A small helical protein has an awkward surface to cover at this site. A target helix offers methionine, alanine and isoleucine side chains close to charged glutamate and arginine, while a neighbouring strand presents both side chains and backbone. A binder has to negotiate greasy and polar chemistry within a short distance.

The target is a YciI family protein from an unclassified Variovorax, possibly just one domain of it: MKFVILRKADRQTEAGPAIDQTLPVDASLPHATLQPSSKGVRLRFGPDGPRVLPGPFEHTEELVAGFGYLEAESLPAATDRLVRWTPAAGAPPVLEVRESGCPGGLPGIHSAAAGQGTDPRFMVMLMSDAQLEADEPPEPKRLDAMARRNEESVAGGVLVAGDGLKSTAKGARVAFAAGRPTVLDGPFAEAKELIAGFWVIRAPTMAQAIEWASRYPYAPVNPVVEIRPVRESAR

The starting design is a 74-residue minibinder: SKAANLALELFLQYVIDRDGRADEIYKEFEEALKGDISADELRKIIDFAKRVGEENEDARKKGLAAAEEALKRR

The predicted pose of the binder on its target:
Amino acid sequence: MKFVILRKADRQTEAGPAIDQTLPVDASLPHATLQPSSKGVRLRFGPDGPRVLPGPFEHTEELVAGFGYLEAESLPAATDRLVRWTPAAGAPPVLEVRESGCPGGLPGIHSAAAGQGTDPRFMVMLMSDAQLEADEPPEPKRLDAMARRNEESVAGGVLVAGDGLKSTAKGARVAFAAGRPTVLDGPFAEAKELIAGFWVIRAPTMAQAIEWASRYPYAPVNPVVEIRPVRESAR
Amino acid sequence: SKAANLALELFLQYVIDRDGRADEIYKEFEEALKGDISADELRKIIDFAKRVGEENEDARKKGLAAAEEALKRR
Repeated sequence: MKFVILRKADRQTEAGPAIDQTLPVDASLPHATLQPSSKGVRLRFGPDGPRVLPGPFEHTEELVAGFGYLEAESLPAATDRLVRWTPAAGAPPVLEVRESGCPGGLPGIHSAAAGQGTDPRFMVMLMSDAQLEADEPPEPKRLDAMARRNEESVAGGVLVAGDGLKSTAKGARVAFAAGRPTVLDGPFAEAKELIAGFWVIRAPTMAQAIEWASRYPYAPVNPVVEIRPVRESAR
Repeated sequence: SKAANLALELFLQYVIDRDGRADEIYKEFEEALKGDISADELRKIIDFAKRVGEENEDARKKGLAAAEEALKRR
């Protein structure tokens, strides 16, 4: 089974080391370390279209600083591997483990060639809501629209990675305090900053990333989306 | 086009600027609008300008007006 590992952070810890150097993730699968939230935006959709809200965001414990994948037999096996992992000295991470997959069965997008493009990468994150946390599939027309946009964006070289995240009922968090891991089982329905899915895109600028994200046919009627530039590594 | 991409990014930077560089960025935006940008690309910039920069309404309106003026010249 594939699990998405999210490094959770606050304003003080979001500038941590690269995800593939400090987390037990599969470097052959999609991964990214994000630039600080001060370089990001949020899109809040309403009847007049999306509003663009610049970072930094006033959240202390619920920022995403990066992601990667881990293959394991089960959620307990995935969390056990994180429990045995030794974090680097300094700011201990909070790791969120989510089963990968979209409600309704949209395939994940995984490209090892994602590092071969010349345009910058951006991580687009859909914030969750009660319906998404219930693992309810989108309406068939919406699902088809998402599938078509994903295929079109892959063919155009824009969309290079993406996946849905199962609800936090199928997830866990591993926190490290004084070097000691603590496992917190989902659901996390009271956490304000849960994500339901993500896309990694190539675009020349943030403005073009905003344009792409603004026109995506998200399942929620009024989605909230965060866009973060990826911290490019010498890979 | 490259000119259209630059103009769009400069508009974004202008309306979200918090580093006291707004006048400098606006001048660069005006110059970029003189570049090789089609009428269709200018309409996309105008549509973007109508949605972005709500926290800096004065900058948004000024940038929108400059893009609309550039469209008139096409």

All the structures here are computed, and every outcome is a prediction drawn from the modelled interface, not a measurement.

At the outset, the binder's first helix lays Leu8 and Leu12 against the target around Ala207, with Asn5 and Glu9 hydrogen bonding nearby. Its third helix brings in Phe48 and Arg51, and the following loop meets the target's strand. Both chains have an Arg51 and a Val52. Swaps always refer to the binder, and each variant is built on the best design so far.

With Asn5Asp/Leu6Ile, predicted binding improves on the starting design. Both positions are in the first helix. Asn5 hydrogen bonds to the target's Gln208, whereas Asp5 only grazes it, and position 6 makes no steady contact either way. The gains lie elsewhere: the binder's Asp19 forms a salt bridge with target Lys39, and its Arg51 and Gly53 form backbone hydrogen bonds with target Val52. Meanwhile Glu9 loses its hydrogen bond to target Thr205, and Phe48 leaves target Ala207 and Glu211. Neither swap can be credited alone, and both are carried forward.

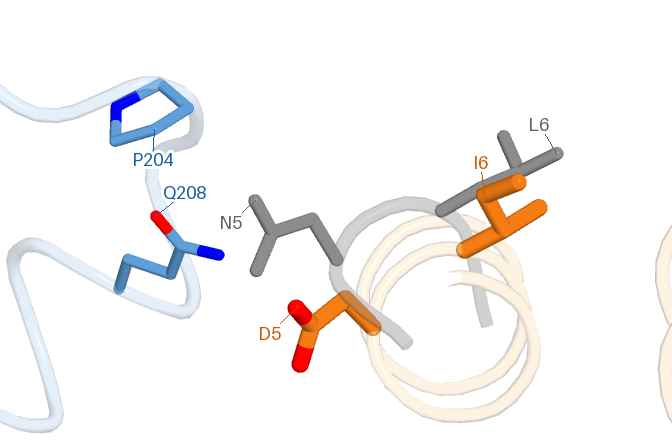
Asn5Asp/Leu6Ile near target Pro204 and Gln208, with old side chains in gray, new ones in orange and target residues in blue. In every panel, a dashed line is a polar contact in that particular model; only those that persist from model to model count as bonds in the text.

For Leu12Met, the predicted binding outlook is strongly negative. Leu12 nestles against the target's Met206, Ala207 and Ile210, but with methionine the binder has no reliable placement. Methionine is also hydrophobic and similar in size, so the patch may depend on leucine's branched, less flexible shape.

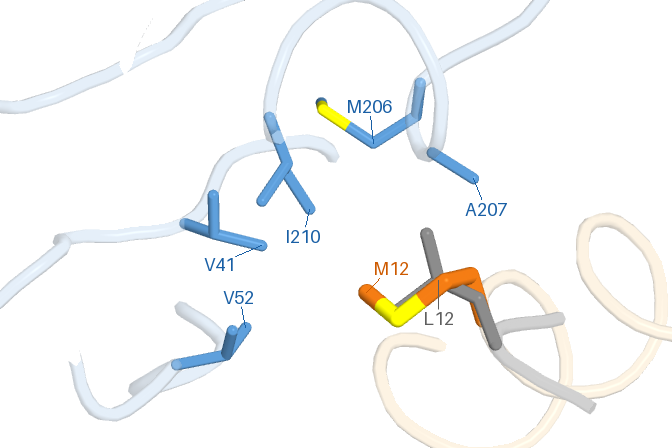
Leu12Met with target Val41, Val52, Met206, Ala207 and Ile210.

Carrying Leu12Tyr/Asp19Tyr, the binder is predicted to interact far more weakly than the best design so far. One swap puts a bulky, polar-tipped ring at the hydrophobic patch, and the other removes the loop charge that pairs with target Lys39. Either could explain why the complex no longer models convincingly.

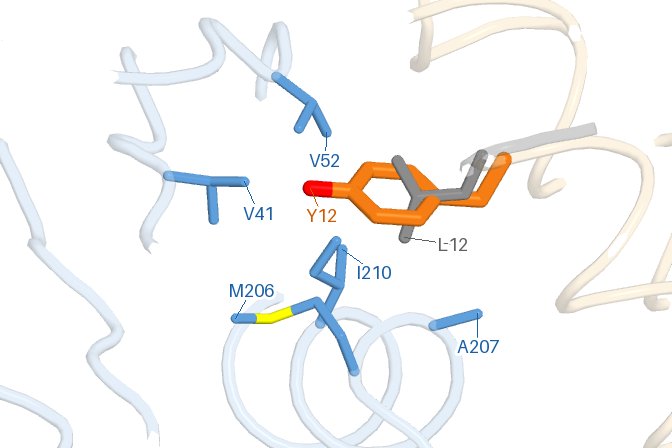
Leu12Tyr with target Val41, Val52, Met206, Ala207 and Ile210.

After Glu9Ala/Leu12Lys, a large loss in affinity is expected. Glu9 rests on the target's Thr205 and hydrogen bonds to the backbone of Ala207, a bond that alanine's side chain cannot make. Lysine, for its part, brings a charge to a nonpolar surface. No dependable pose emerges, and the two effects cannot be separated.

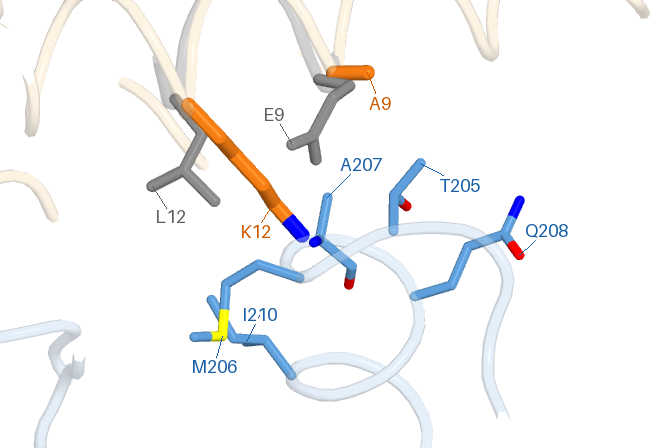
Glu9Ala/Leu12Lys laid onto the earlier design's pose, with target Thr205, Met206, Ala207, Gln208 and Ile210.

Leu12Ala sends predicted binding down. The methyl group just brushes target Ala207 and no longer reaches Met206 or Ile210, so the cost probably comes from lost hydrophobic packing. The drop is milder than with methionine, suggesting that a gap here is easier to tolerate than some ill-fitting side chains.

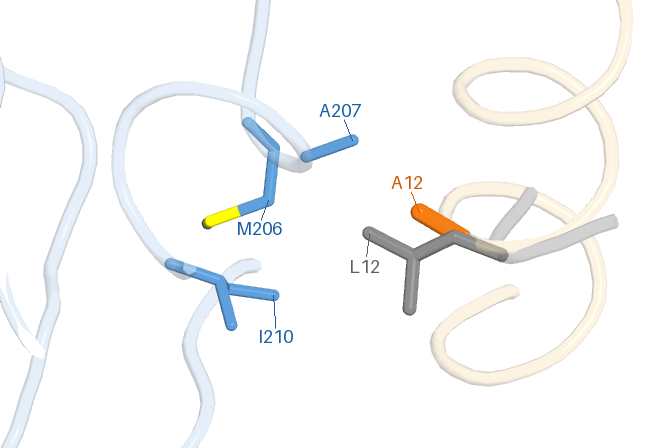
Leu12Ala with target Met206, Ala207 and Ile210.

With Glu9Leu, the computed verdict is sharply weakened binding, and the binder's position becomes uncertain. Glu9 meets the start of a target helix, where backbone NH groups lack their usual partners and a carboxylate can cap them. Leucine could plausibly lean on target Thr205, but it cannot accept the hydrogen bond from Ala207.

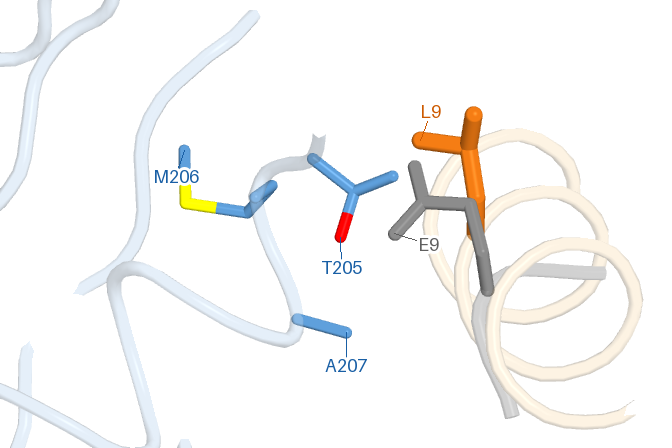
Glu9Leu with target Thr205, Met206 and Ala207.

The modelled outlook for Leu8Ile/Glu9Phe is very poor. Leu8 lies against target Ala207, and isoleucine moves its branch closer to the backbone, while phenylalanine removes the capping carboxylate. There is no trustworthy pose to inspect. Losing Glu9 may be explanation enough, which leaves the effect of Ile8 unknown.

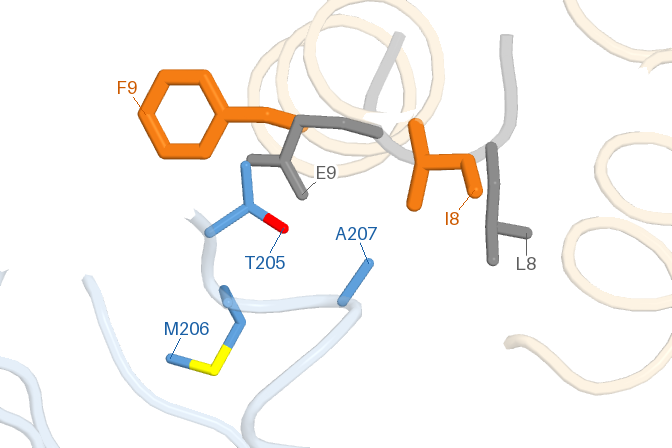
Leu8Ile/Glu9Phe with target Thr205, Met206 and Ala207.

A binder carrying Leu12Met/Phe48Asp is predicted to hold the target much more weakly than the best design so far. Phe48, in the third helix, touches target Ile210 just as Leu12 does, and aspartate trades that nonpolar contact for a charge. The binder cannot be placed with confidence, but Leu12Met does that alone, so little is learned about position 48.

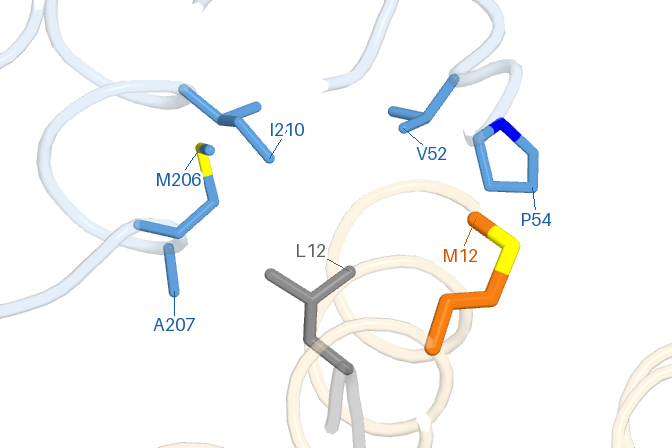
Leu12Met with target Val52, Pro54, Met206, Ala207 and Ile210.

After Asp5Val/Phe48Val, the model anticipates a loss in affinity and offers no settled pose. Valine replaces both the light polar touch on target Gln208 and the ring against Ile210. Its shorter reach at position 48 is a plausible cause, though either swap could contribute.

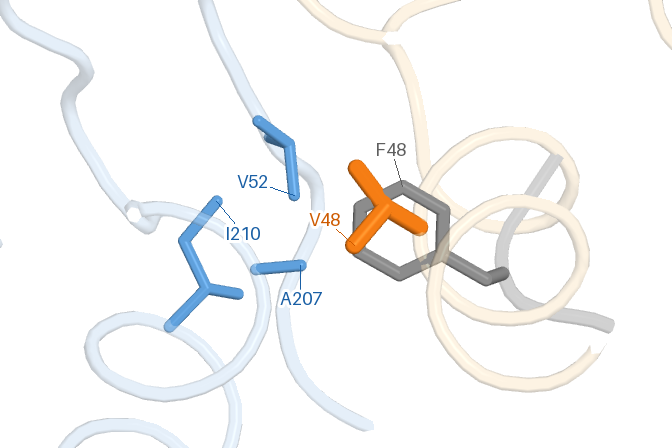
Phe48Val with target Val52, Ala207 and Ile210.

Gly53Tyr takes predicted binding steeply down. Gly53 sits in the loop after the third helix, where its backbone hydrogen bonds to that of target Val52, and with tyrosine no credible arrangement is found. Glycine permits close approaches and backbone angles that other residues resist, and this pairing may need that freedom.

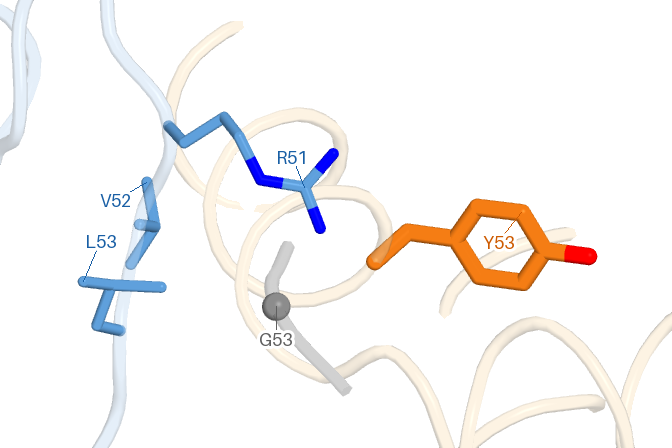
Gly53Tyr laid onto the earlier design's pose, with target Arg51, Val52 and Leu53.

With Leu12Phe, binding is predicted to weaken. The ring keeps contact with target Met206 and Ile210 and reaches Val41, but gives up Ala207. Elsewhere, the binder's Phe48 picks up Ala207 and its Arg51 hydrogen bonds to target Ser214, while the salt bridge from Asp19 to target Lys39 disappears. The larger side chain seems to be accommodated only through a less favorable fit.

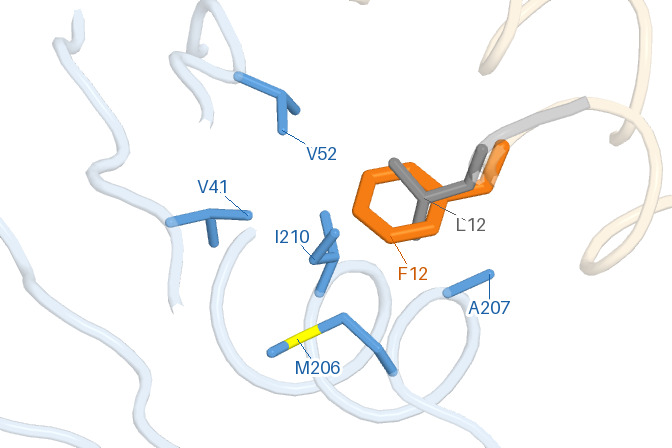
Leu12Phe with target Val41, Val52, Met206, Ala207 and Ile210.

The predicted outlook for Arg51Glu is heavily negative, with no clear bound pose. In the best design so far, this third-helix residue bonds to target Val52 through its backbone, which glutamate could also do, so that contact does not explain the result. Charge may matter, since the arginine pairs with target Glu211 in the starting design and a glutamate would repel it.

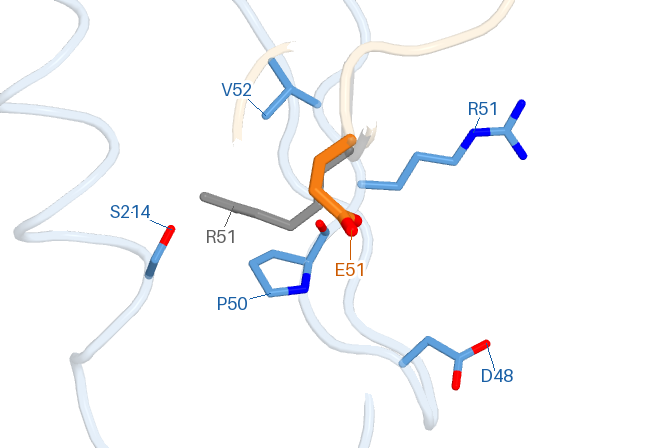
The binder's Arg51Glu with target Asp48, Pro50, Arg51, Val52 and Ser214.

Carrying Gly53Arg, the binder makes a far weaker predicted interaction, and its backbone pairing with target Val52 gives way to an unresolved pose. Arginine and tyrosine are chemically very different yet fare alike, which suggests there is little room for a side chain here.

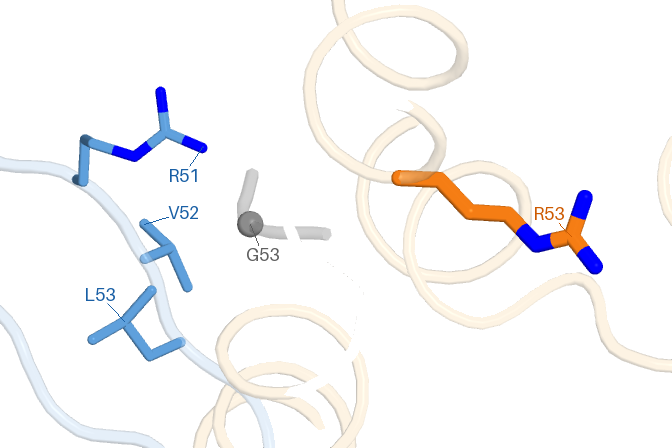
Gly53Arg laid onto the earlier design's pose, with target Arg51, Val52 and Leu53.

After Leu12Ala/Arg51His, expected affinity falls a long way. Neither the packing around target Ile210 nor the backbone bond to target Val52 can be traced in a reliable model. Because Leu12Ala alone costs less, histidine appears to add to the damage, perhaps because it is shorter than arginine and mostly uncharged.

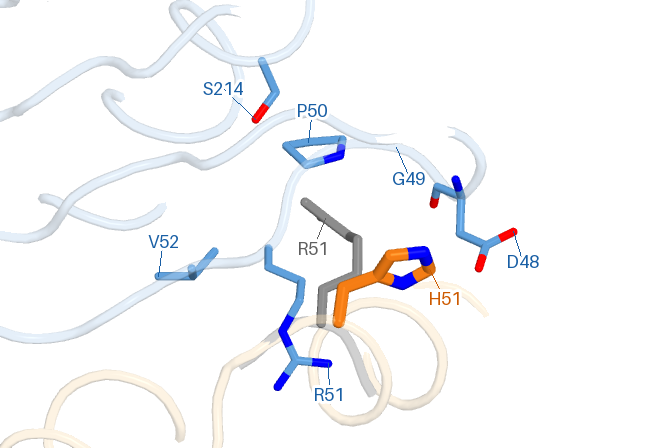
The binder's Arg51His laid onto the earlier design's pose, with target Asp48, Pro50, Arg51, Val52 and Ser214.

Leu12Glu/Arg51Tyr pushes computed binding far down and leaves the docking in doubt. Glutamate puts a charge where leucine meets target Met206, Ala207 and Ile210, and tyrosine removes the positive charge from the residue bonded to target Val52. Both changes could be costly, and their shares are unknown.

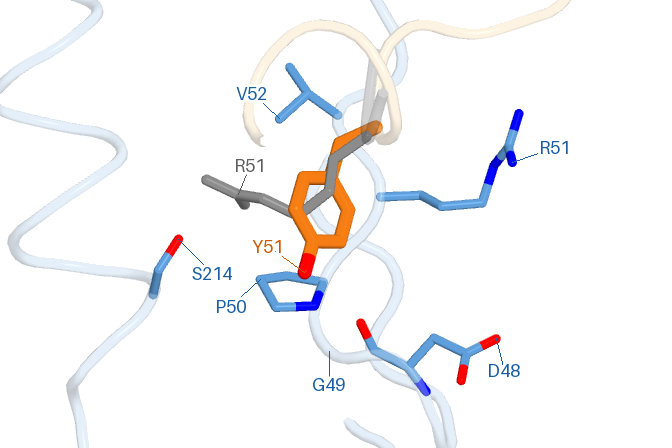
The binder's Arg51Tyr laid onto the earlier design's pose, with target Asp48, Pro50, Arg51, Val52 and Ser214.

With Glu54Pro, the prediction is improved binding. The binder's Glu54, in the loop beside Gly53, forms a salt bridge with the target's Arg51, which proline only skims. The contacts do not explain the gain, though an exposed salt bridge can be worth little and proline may steady the loop. This swap is kept.

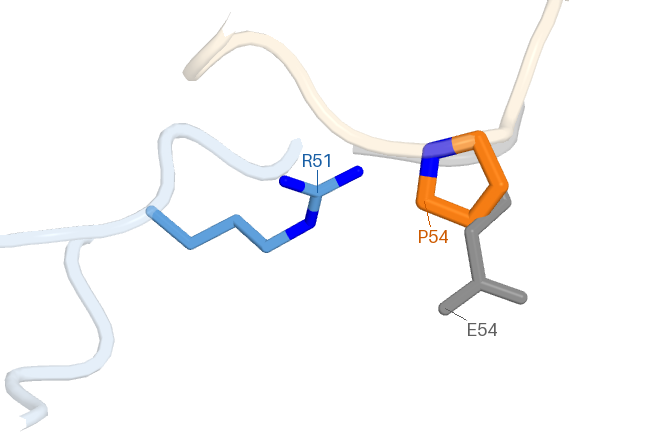
Glu54Pro with the target's Arg51.

For Pro54Phe, the modelled outlook is strongly positive. In place of proline's slight contact, Phe54 makes a backbone hydrogen bond with target Arg51 and settles against target Val52. A large nonpolar side chain on a less restricted backbone seems to suit this strand. The whole pose also shifts: the binder's Asp5 meets target Pro204, and its Arg18 lies along target Lys39 and hydrogen bonds to the backbone of Ser38. The Asp19 salt bridge and the backbone bond from the binder's Arg51 to target Val52 are lost. The gain may therefore extend beyond the ring itself, and Phe54 is carried forward.

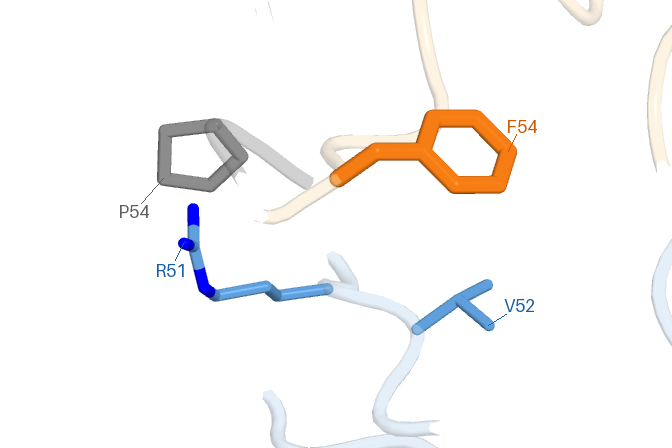
Pro54Phe with target Arg51 and Val52, the old binder laid onto the new pose.

Carrying Glu55Phe, the binder is predicted to roughly match the best design so far. Glu55, next along the loop, has only a faint contact with target Arg51, and phenylalanine finds no lasting partner. The binder's Arg18 also loses its contacts with target Ser38, Lys39 and Gly40, hinting that they are not essential. Glu55 stays.

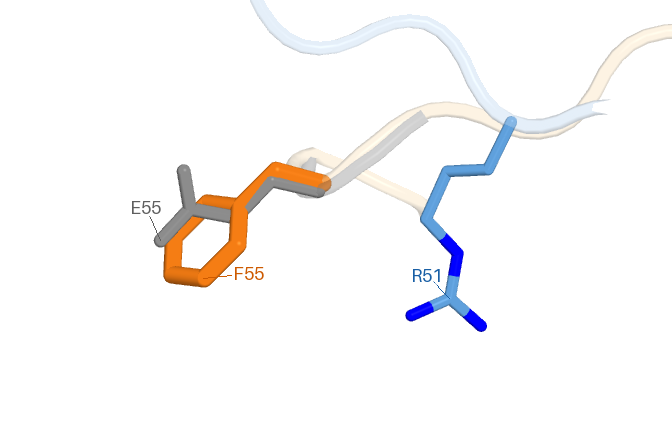
Glu55Phe with the target's Arg51.

The best design overall carries Asn5Asp/Leu6Ile/Glu54Phe relative to the start, and has a confidently modelled interface with far better predicted binding: SKAADIALELFLQYVIDRDGRADEIYKEFEEALKGDISADELRKIIDFAKRVGFENEDARKKGLAAAEEALKRR

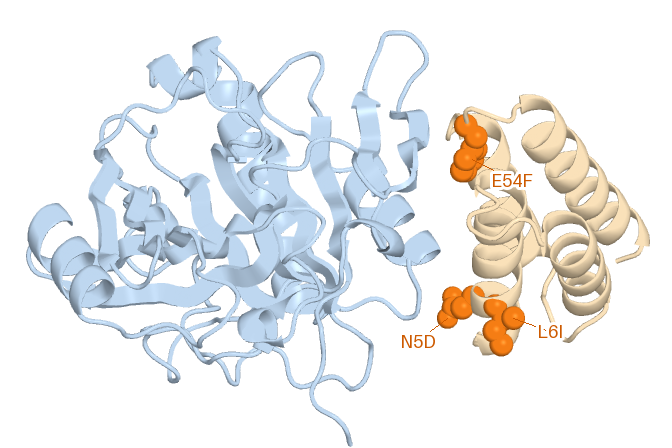
The whole final complex, with the target in pale blue, the binder in pale orange and the side chains that differ from the start as orange spheres.

For this target, the predictions favor a closely fitted hydrophobic centre with specific polar contacts around it. Leucine at binder position 12 suits target Met206, Ala207 and Ile210 better than any smaller, larger or more flexible replacement tried. Leu8 and Phe48 flank it, although neither is tested alone. Glutamate at position 9 caps the target helix at Met206 and Ala207. Arginine is preferred at binder position 51, where in the final model it pairs with target Glu211 and hydrogen bonds to Ser214, despite sitting near the like charge of Arg215. At the rim, the binder's Asp5 hydrogen bonds to target Gln208.

Along the target's strand, the models favor glycine at binder position 53, its backbone paired with target Pro50 and Val52, followed by phenylalanine at 54 to cover that valine. The same ring at 55 adds no predicted benefit. The changes to avoid are a nonpolar residue at 9, a reshaped or charged side chain at 12, a reversed charge at 51 and bulk at 53.